The target is a winged helix-turn-helix transcriptional regulator from Bacteroidota.

Target sequence: MKKDSNTCIRVKRDGKQIDRCKAKIEEIRVPISSLARMMSLVSNEVRMKILFLLRQEGRLCVCDLSEILEMKIPAVSQHLRKLKDAELVYFEKEGATIYYHIPSDIKSKLEIIFGLLPEAELV

Starting binder sequence: SMTKEERDLGWAHLVKILARLKIAIMRRLLREGRITRRRARHFRRWVQAVKDYVEENPQFKGDFEELLREMERLLREVEEDARRRAAAGGDDDD

Predicted starting complex, target first:
Amino acid sequence: MKKDSNTCIRVKRDGKQIDRCKAKIEEIRVPISSLARMMSLVSNEVRMKILFLLRQEGRLCVCDLSEILEMKIPAVSQHLRKLKDAELVYFEKEGATIYYHIPSDIKSKLEIIFGLLPEAELV
Amino acid sequence: SMTKEERDLGWAHLVKILARLKIAIMRRLLREGRITRRRARHFRRWVQAVKDYVEENPQFKGDFEELLREMERLLREVEEDARRRAAAGGDDDD
């Protein structure tokens, strides 16, 4: 039995309602979790800016992103790690420099997202 | 961490939401007589991006059939309106 800070009080337990709601939540468990996770990844302003810049420029290193976004390198790296773990970006080394790129299977998704911006409609 | 299937499903839901939003925006512009040739060209490219996405994710093709038909119909209306306005000398290509 779960406790909360102010002891849960209700007028009357409706067992049939509870059972229906539990069944409904299980039915939608995967789609609602999938939607929520994807929205969380793309709802962050910094990560949206990173994706926009990489789409526009093709590739950028962490130093470029840090300077453009006016953010410290560790902060940018944290966002890049989240994007990489979600497979929205990947990196490759060229000499001593690590460059971040947009995977080819992500490009159409970014066109759909960024095509909603007013600037994209006017270009 | 998400599985590939969960990520794919999340993208499919997000694309549908964004497509419904874009359709609503374009219908409003069409009703208000504010479609330019530039906006029509951008909408054509945007519709193609959704088609490309669906081709890249054929497991969702059935889910997008009606939406794509609706988008194609709207695109034709948008392009016809833009041509009609340009022919009448009311070109606001932006």
């Amino acid at each position: 039995m779960k406790k909360d800070s102010n002891t849960c009080i209700r007028v009357k337990r409706d067992g049939k309602q509870i059972d229906r709601c539990k069944a409904k939540i299980e039915e939608i468990r995967v789609p609602i979790s999938s939607l929520a996770r994807m929205m969380s990844l793309v709802s962050n302003e910094v990560r949206m800016k990173i994706l926009f810049l990489l789409r526009q420029e093709g590739r950028l290193c962490v130093c470029d992103l840090s300077e453009i976004l006016e953010m410290k390198i560790p902060a940018v790296s944290q966002h890049l790690r989240k994007l990489k773990d979600a497979e929205l970006v990947y990196f490759e080394k060229e000499g001593a420099t690590i460059y971040y790129h947009i995977p080819s299977d992500i490009k159409s998704k970014l066109e759909i997202i960024f095509g909603l911006l007013p600037e994209a409609e006017l270009v | 961490s998400m599985t590939k299937e969960e990520r794919d499903l999340g993208w499919a839901h997000l694309v549908k939401i964004l497509a419904r939003l874009k359709i609503a925006i374009m219908r409003r512009l069409l009703r208000e007589g504010r479609i330019t040739r530039r906006r029509a060209r951008h909408f054509r490219r945007w519709v193609q991006a959704v088609k490309d996405y669906v081709e890249e994710n054929p497991q969702f093709k059935g889910d997008f059939e009606e939406l794509l038909r609706e988008m194609e119909r709207l695109l034709r209306e948008v392009e016809e309106d833009a041509r009609r306005r340009a022919a009448a000398g009311g070109d606001d290509d932006d």

Everything said here about binding, structures and outcomes alike, comes from computational prediction rather than measurement.

Trial 1. How does the starting binder respond to E6K and L14S, both in its first helix?

Prediction: The pair is predicted to be severely damaging, and the binder cannot be placed reliably on the target. E6 formed a salt bridge with target R37, which lysine would probably repel. L14 lightly touched target L35, M38 and V42, a nonpolar setting ill suited to serine. Either substitution could be responsible.

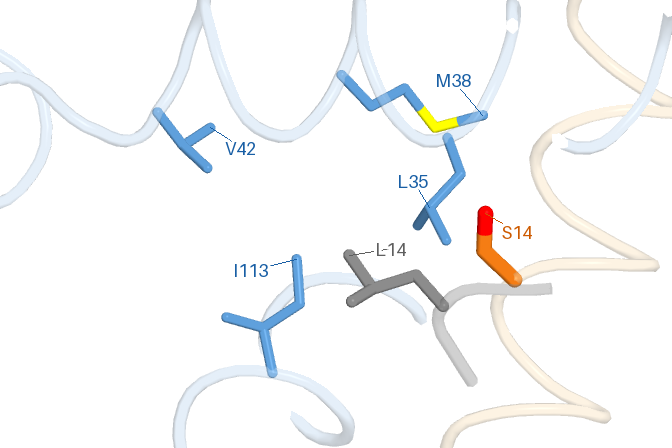
L14S beside target L35, M38, V42 and I113, with the old side chain gray, the new one orange and target residues blue. These views use one predicted model apiece and draw its polar contacts as dashes; the description keeps to bonds found in a majority of the models.

Trial 2. What if the first helix takes L14V and K22E instead?

Prediction: This is a poorer predicted binder, with no dependable binding arrangement. K22 hydrogen-bonded to the backbone of target G115 and lay against L116, and glutamate cannot donate that bond. Valine keeps position 14 nonpolar but is shorter and less suited to a helix, so it may contribute too.

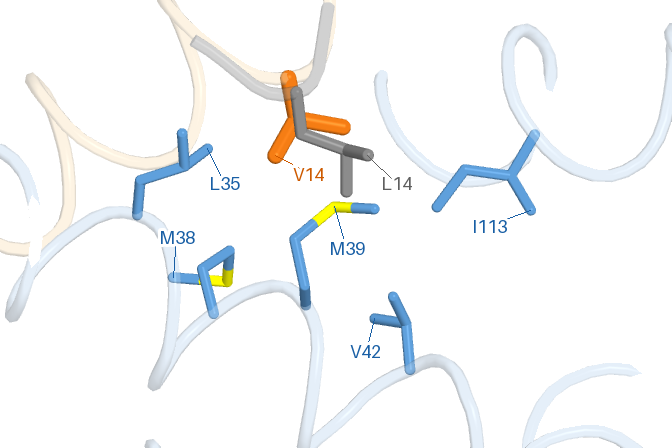
L14V among target L35, M38, M39, V42 and I113.

Trial 3. What follows from M2I in the binder's opening loop and W46P in its second helix?

Prediction: The variant is a far poorer predicted binder, and its position on the target is uncertain. M2 touched target R37, while W46 covered target I112 and G115 and hydrogen-bonded to the I112 backbone. Proline loses both the aromatic surface and the donor, and tends to break helices, making it the likelier culprit.

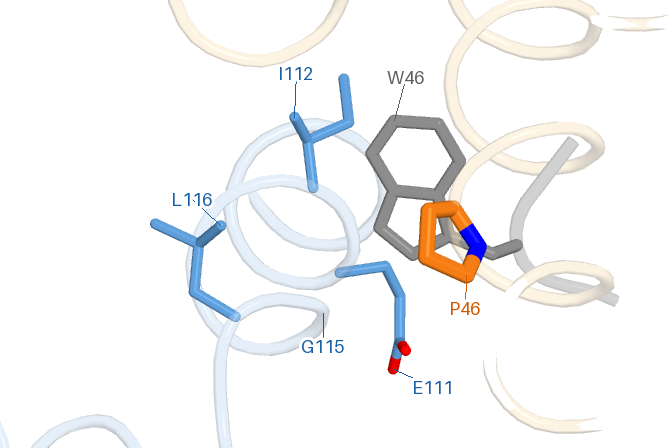
W46P with target E111, I112, G115 and L116.

Trial 4. How do M2W and W46Y fare at the same positions?

Prediction: Together they are predicted to be advantageous, and this design becomes the current lead. W2 reaches target M38 as well as R37. Y46 preserves the contacts with target I112 and G115, its hydroxyl able to supply the bond to the I112 backbone. Binder R7 also gains contact with target A86, and binder L21 with target L116. Neither substitution can be credited alone.

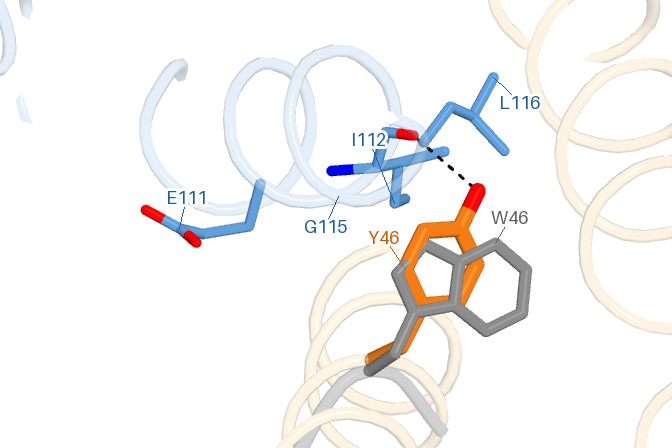
W46Y beside target E111, I112, G115 and L116.

Trial 5. What do K22E and the second-helix substitution R39Y do to the current lead?

Prediction: They make it a much poorer predicted binder. E22 still touches target L116 but loses the bond to the G115 backbone. R39 had a salt bridge and a backbone hydrogen bond with target E119, whereas Y39 rests against target L122, which binder H42 no longer touches. Removing positive charge near an acidic target residue may explain the cost.

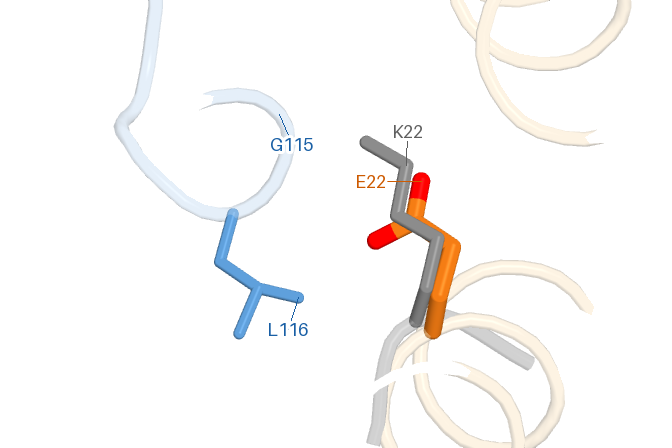
K22E next to target G115 and L116.

Trial 6. What is the effect of H13L alone, in the first helix?

Prediction: The result is a better predicted binder and becomes the current lead. Leucine meets the same target residues as histidine, P31 and L35, and probably suits their nonpolar surfaces better. Farther away, binder R38 gains contact with target E119, and binder H42 forms a hydrogen bond to the backbone of target G115.

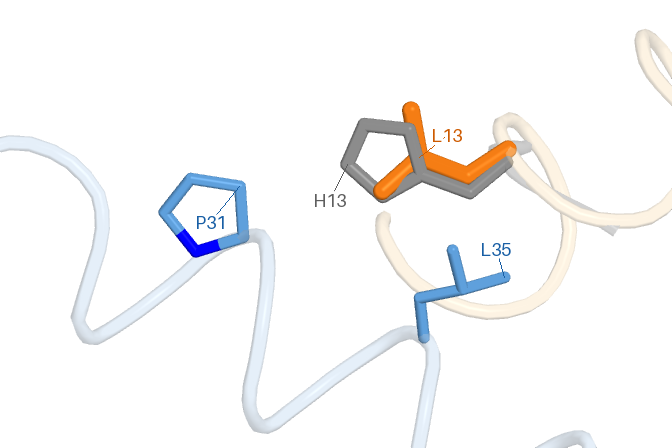
H13L against target P31 and L35.

Trial 7. How does the second helix take Y46K with E56R?

Prediction: These substitutions are predicted to be highly damaging, leaving no trustworthy model of the complex. Y46 had laid its ring against target I112 and G115, and E56 had hydrogen-bonded to target S108. A flexible, charged lysine is plausibly a poor replacement for that ring, though E56R may share the blame.

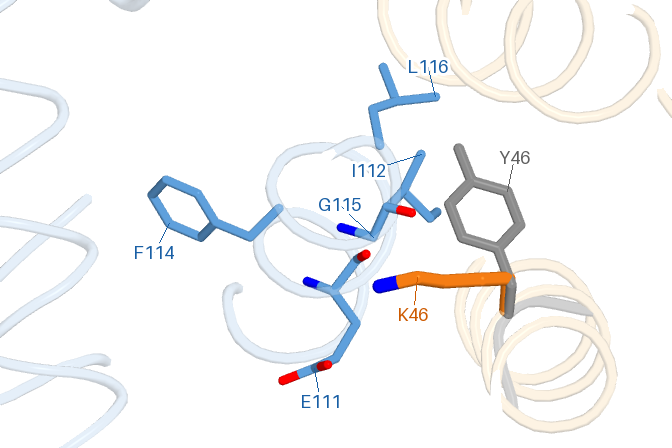
Y46K, overlaid on the earlier design's pose, with target E111, I112, F114, G115 and L116.

Trial 8. What happens when W2M restores the original methionine alongside Y46E?

Prediction: A far poorer predicted binder results, again without a reliable placement. Methionine had touched target R37 without tryptophan's reach to M38. Glutamate at binder position 46 can neither offer target I112 a ring nor donate a hydrogen bond to its backbone. This trial cannot separate the two effects.

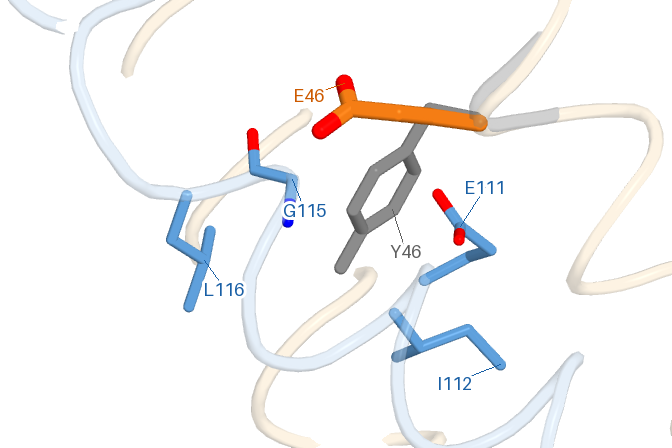
Y46E, superimposed on the earlier design's pose, with target E111, I112, G115 and L116.

Trial 9. What comes of W2F in the loop and Y53H in the second helix?

Prediction: The combination is predicted to be advantageous and is carried into the current lead. F2 keeps the contacts with target R37 and M38. Y53 lay against target K109 and I112, while H53 gives up I112 and adds a hydrogen bond to K109. Binder R7 also gains contact with target M38 and a bond to the A86 backbone. The new polar interactions may account for the gain.

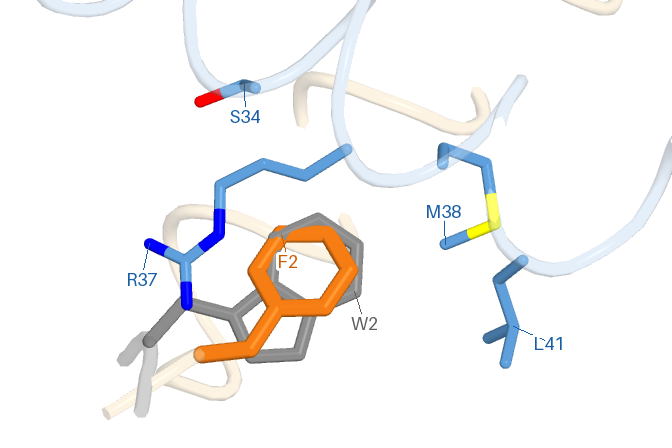
W2F near target S34, R37, M38 and L41.

Trial 10. What does L13V do by itself?

Prediction: It is predicted to be damaging. Leucine spanned target P31 and L35, but valine reaches only L35. Being nonpolar is apparently not enough here, and the side chain also seems to need leucine's length or shape.

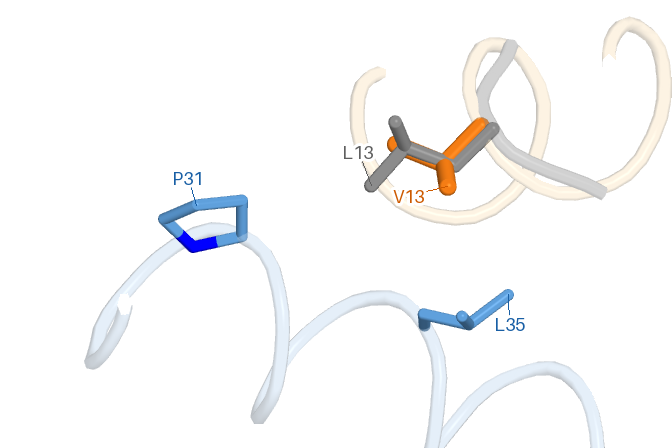
L13V with target P31 and L35.

Trial 11. How do S1I, at the binder's N-terminus, and L9Y, in the first helix, fare?

Prediction: They give a poorer predicted binder. I1 keeps the backbone hydrogen bond to target R37, and Y9 meets target V30, P31 and S34, as leucine did. Binder R7 loses its close packing with target E87. Tyrosine may fit less neatly, but such similar contacts do not clearly explain the decline.

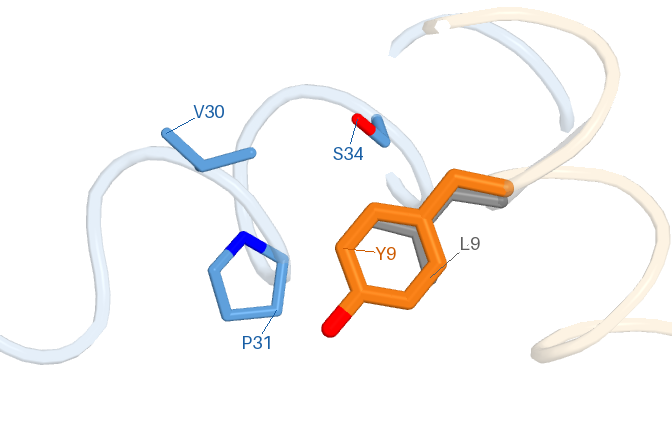
L9Y beside target V30, P31 and S34.

Trial 12. What about L9Q and L13I, on neighboring turns of the first helix?

Prediction: The pair is predicted to be damaging. Q9 gains a hydrogen bond to target S34 but loses leucine's contact with V30. I13 still touches target P31 and L35, although, like valine, it branches close to the backbone, which helices favor less. The new bond apparently does not make up for the altered nonpolar fit.

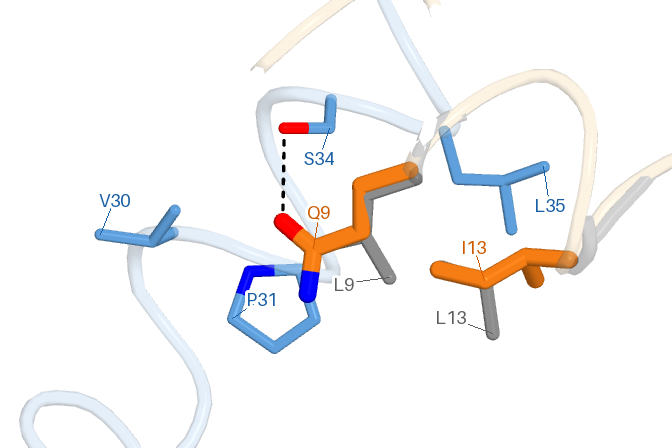
L9Q and L13I with target V30, P31, S34 and L35.

Trial 13. How does the current lead respond to F2W with V78A in the third helix?

Prediction: The substitutions are predicted to be tolerated, bringing no real change, and are not kept. Either ring at position 2 contacts target R37 and M38, and neither residue at 78 steadily touches the target. Binder R7 loses its contact with target M38 and its bond to A86, which suggests that those interactions were not the main source of the gain in trial 9.

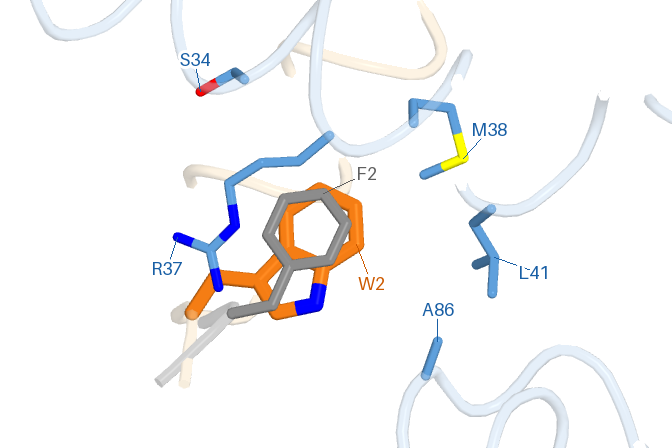
F2W among target S34, R37, M38, L41 and A86.

Trial 14. What results from the adjacent first-helix substitutions L9F and G10E?

Prediction: This design is a far poorer predicted binder. F9 loses leucine's hold on target V30, P31 and S34. G10 only grazed target S34, L35 and M38, whereas E10 presses against S34 and M38 and forms a salt bridge with R37. Meanwhile, binder E6 loses its salt bridge and S1 its backbone bond to target R37, and binder F2 leaves target M38. The added bulk probably disturbs a close fit.

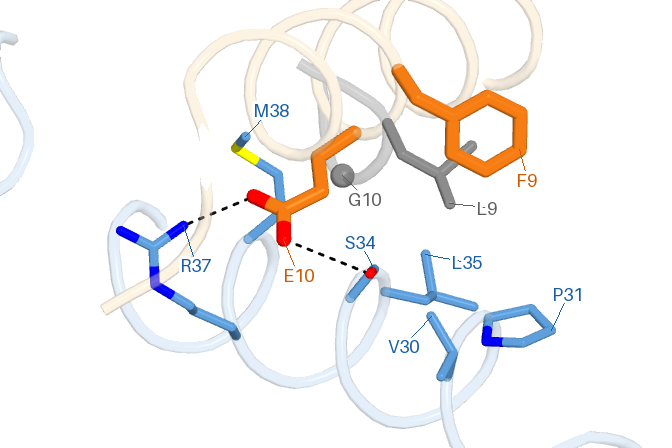
G10E and L9F with target V30, P31, S34, L35, R37 and M38.

Trial 15. What is the effect of H42N in the second helix and E72D in the third?

Prediction: The variant is about as good a predicted binder as the current lead, which stays in place. H42 touched target G115 and bonded to its backbone, while N42 touches and bonds to target E119 instead. Binder S1 adds a hydrogen bond to target R37, and position 72 has no steady contact either way. One polar interaction seems able to replace another at position 42.

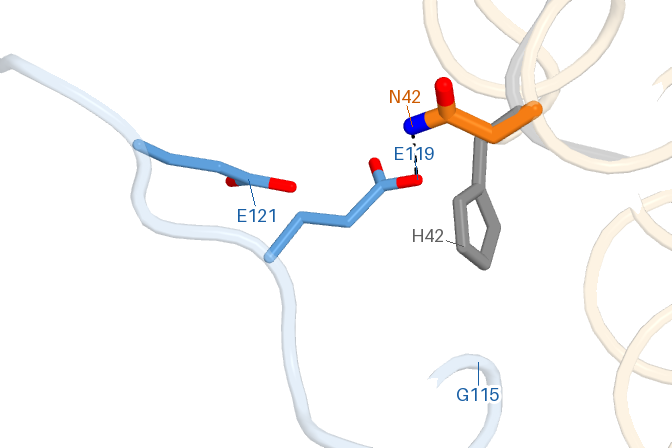
H42N near target G115, E119 and E121.

Trial 16. What does Y46E do with no accompanying substitution?

Prediction: It is predicted to be severely damaging. E46 still touches target G115 but loses both the contact with I112 and the bond to its backbone. Binder A49 now meets target I112, while binder K22 comes away from target L116. Since tryptophan and tyrosine both made the lost interactions, position 46 appears to need an aromatic hydrogen-bond donor.

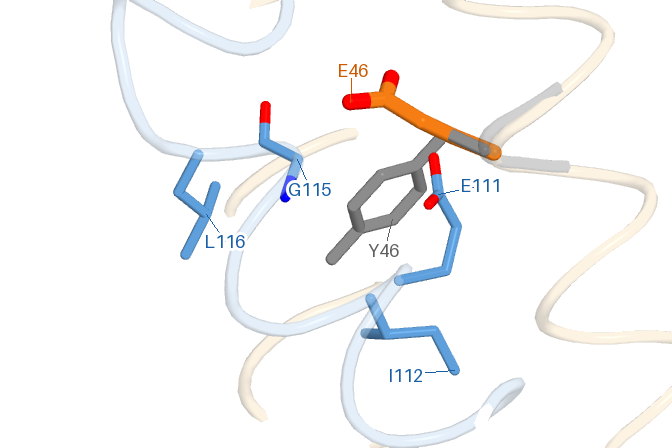
Y46E beside target E111, I112, G115 and L116.

Trial 17. How do E6Q and E56D affect the current lead?

Prediction: They are predicted to be tolerated, with no clear gain, and are not carried forward. Q6 only brushes target S34 and R37, giving up the backbone bond and the salt bridge. D56 trades the bond to target S108 for contact with D105, and binder R7 loses its packing with target E87. These polar interactions therefore look dispensable, at least in this combination.

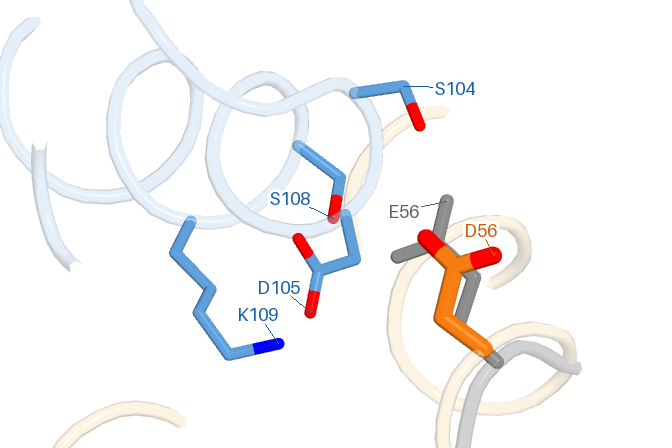
E56D with target S104, D105, S108 and K109.

Trial 18. What happens with K22Q and H53I?

Prediction: The outcome is a poorer predicted binder. Q22 stays against target L116 but, like glutamate, loses the bond to G115. I53 touches target S108, K109 and I112 but cannot make histidine's bond to K109. Nearby, binder V50 loses target I112, binder A49 gains target S108, and binder E56 exchanges its bond to S108 for contact with target D105. Wider nonpolar contact at 53 seemingly fails to offset these losses.

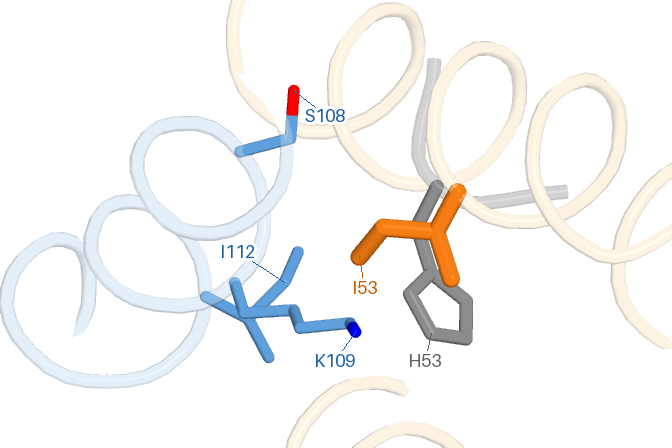
H53I against target S108, K109 and I112.

Trial 19. What do L21Y in the first helix and A49F in the second bring?

Prediction: The two are predicted to be damaging together. Y21 touches target L116 and F49 touches target E111, just as the smaller residues did, and the distant backbone bond from binder S1 to target R37 is lost. The rings find no new partners, but the contacts leave the cause unclear.

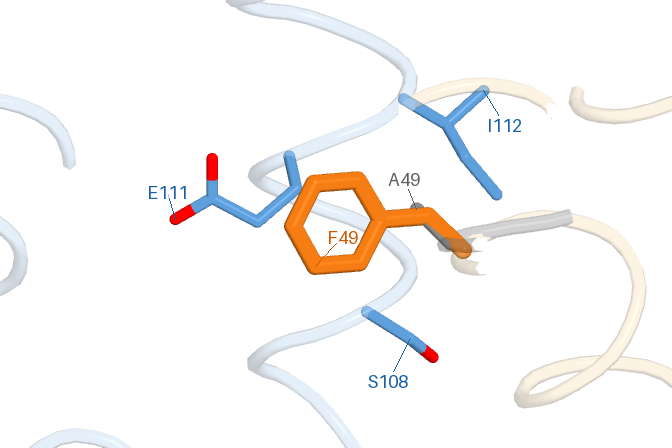
A49F beside target S108, E111 and I112.

The best design overall comes from trial 9. It differs from the start by M2F, H13L, W46Y and Y53H, and is a far better predicted binder, with a confidently modelled interface.

Final binder sequence: SFTKEERDLGWALLVKILARLKIAIMRRLLREGRITRRRARHFRRYVQAVKDHVEENPQFKGDFEELLREMERLLREVEEDARRRAAAGGDDDD

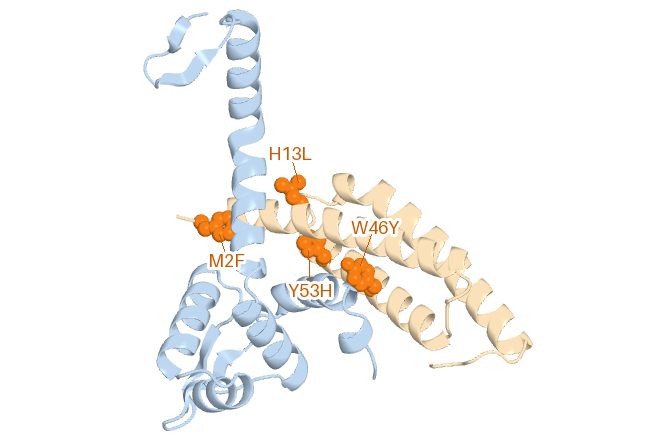
The whole final complex, with the target pale blue, the binder pale orange and the side chains that differ from the start as orange spheres.

Against this target, the predictions favor a closely fitted nonpolar face on the binder's first helix. Leucines at 9 and 13 cover the target patch of V30, P31, S34 and L35, with the clearest evidence at 13, where leucine outperforms histidine and valine. Binder W11, V15, I17 and L18 extend that face across target L35, M38, I112, I113 and L116, and binder R7 pairs with target E87, though none of these was varied.

Around that face, the predictions favor an aromatic donor such as tyrosine at binder position 46, bonded to the backbone of target I112. On the weaker evidence of paired substitutions, they also favor lysine at 22 for the backbone of target G115, phenylalanine or tryptophan at 2 against target R37 and M38, and histidine at 53 beside target K109. Binder positions 6, 42 and 56 accept some polar alternatives.

The clearest thing to avoid is glutamate at binder position 46. Designs with lysine or proline there, glutamate or glutamine at 22, smaller residues at 14, or added bulk at 9, 10, 21 or 49 are also poorer predicted binders, although each of those changes came with a second substitution.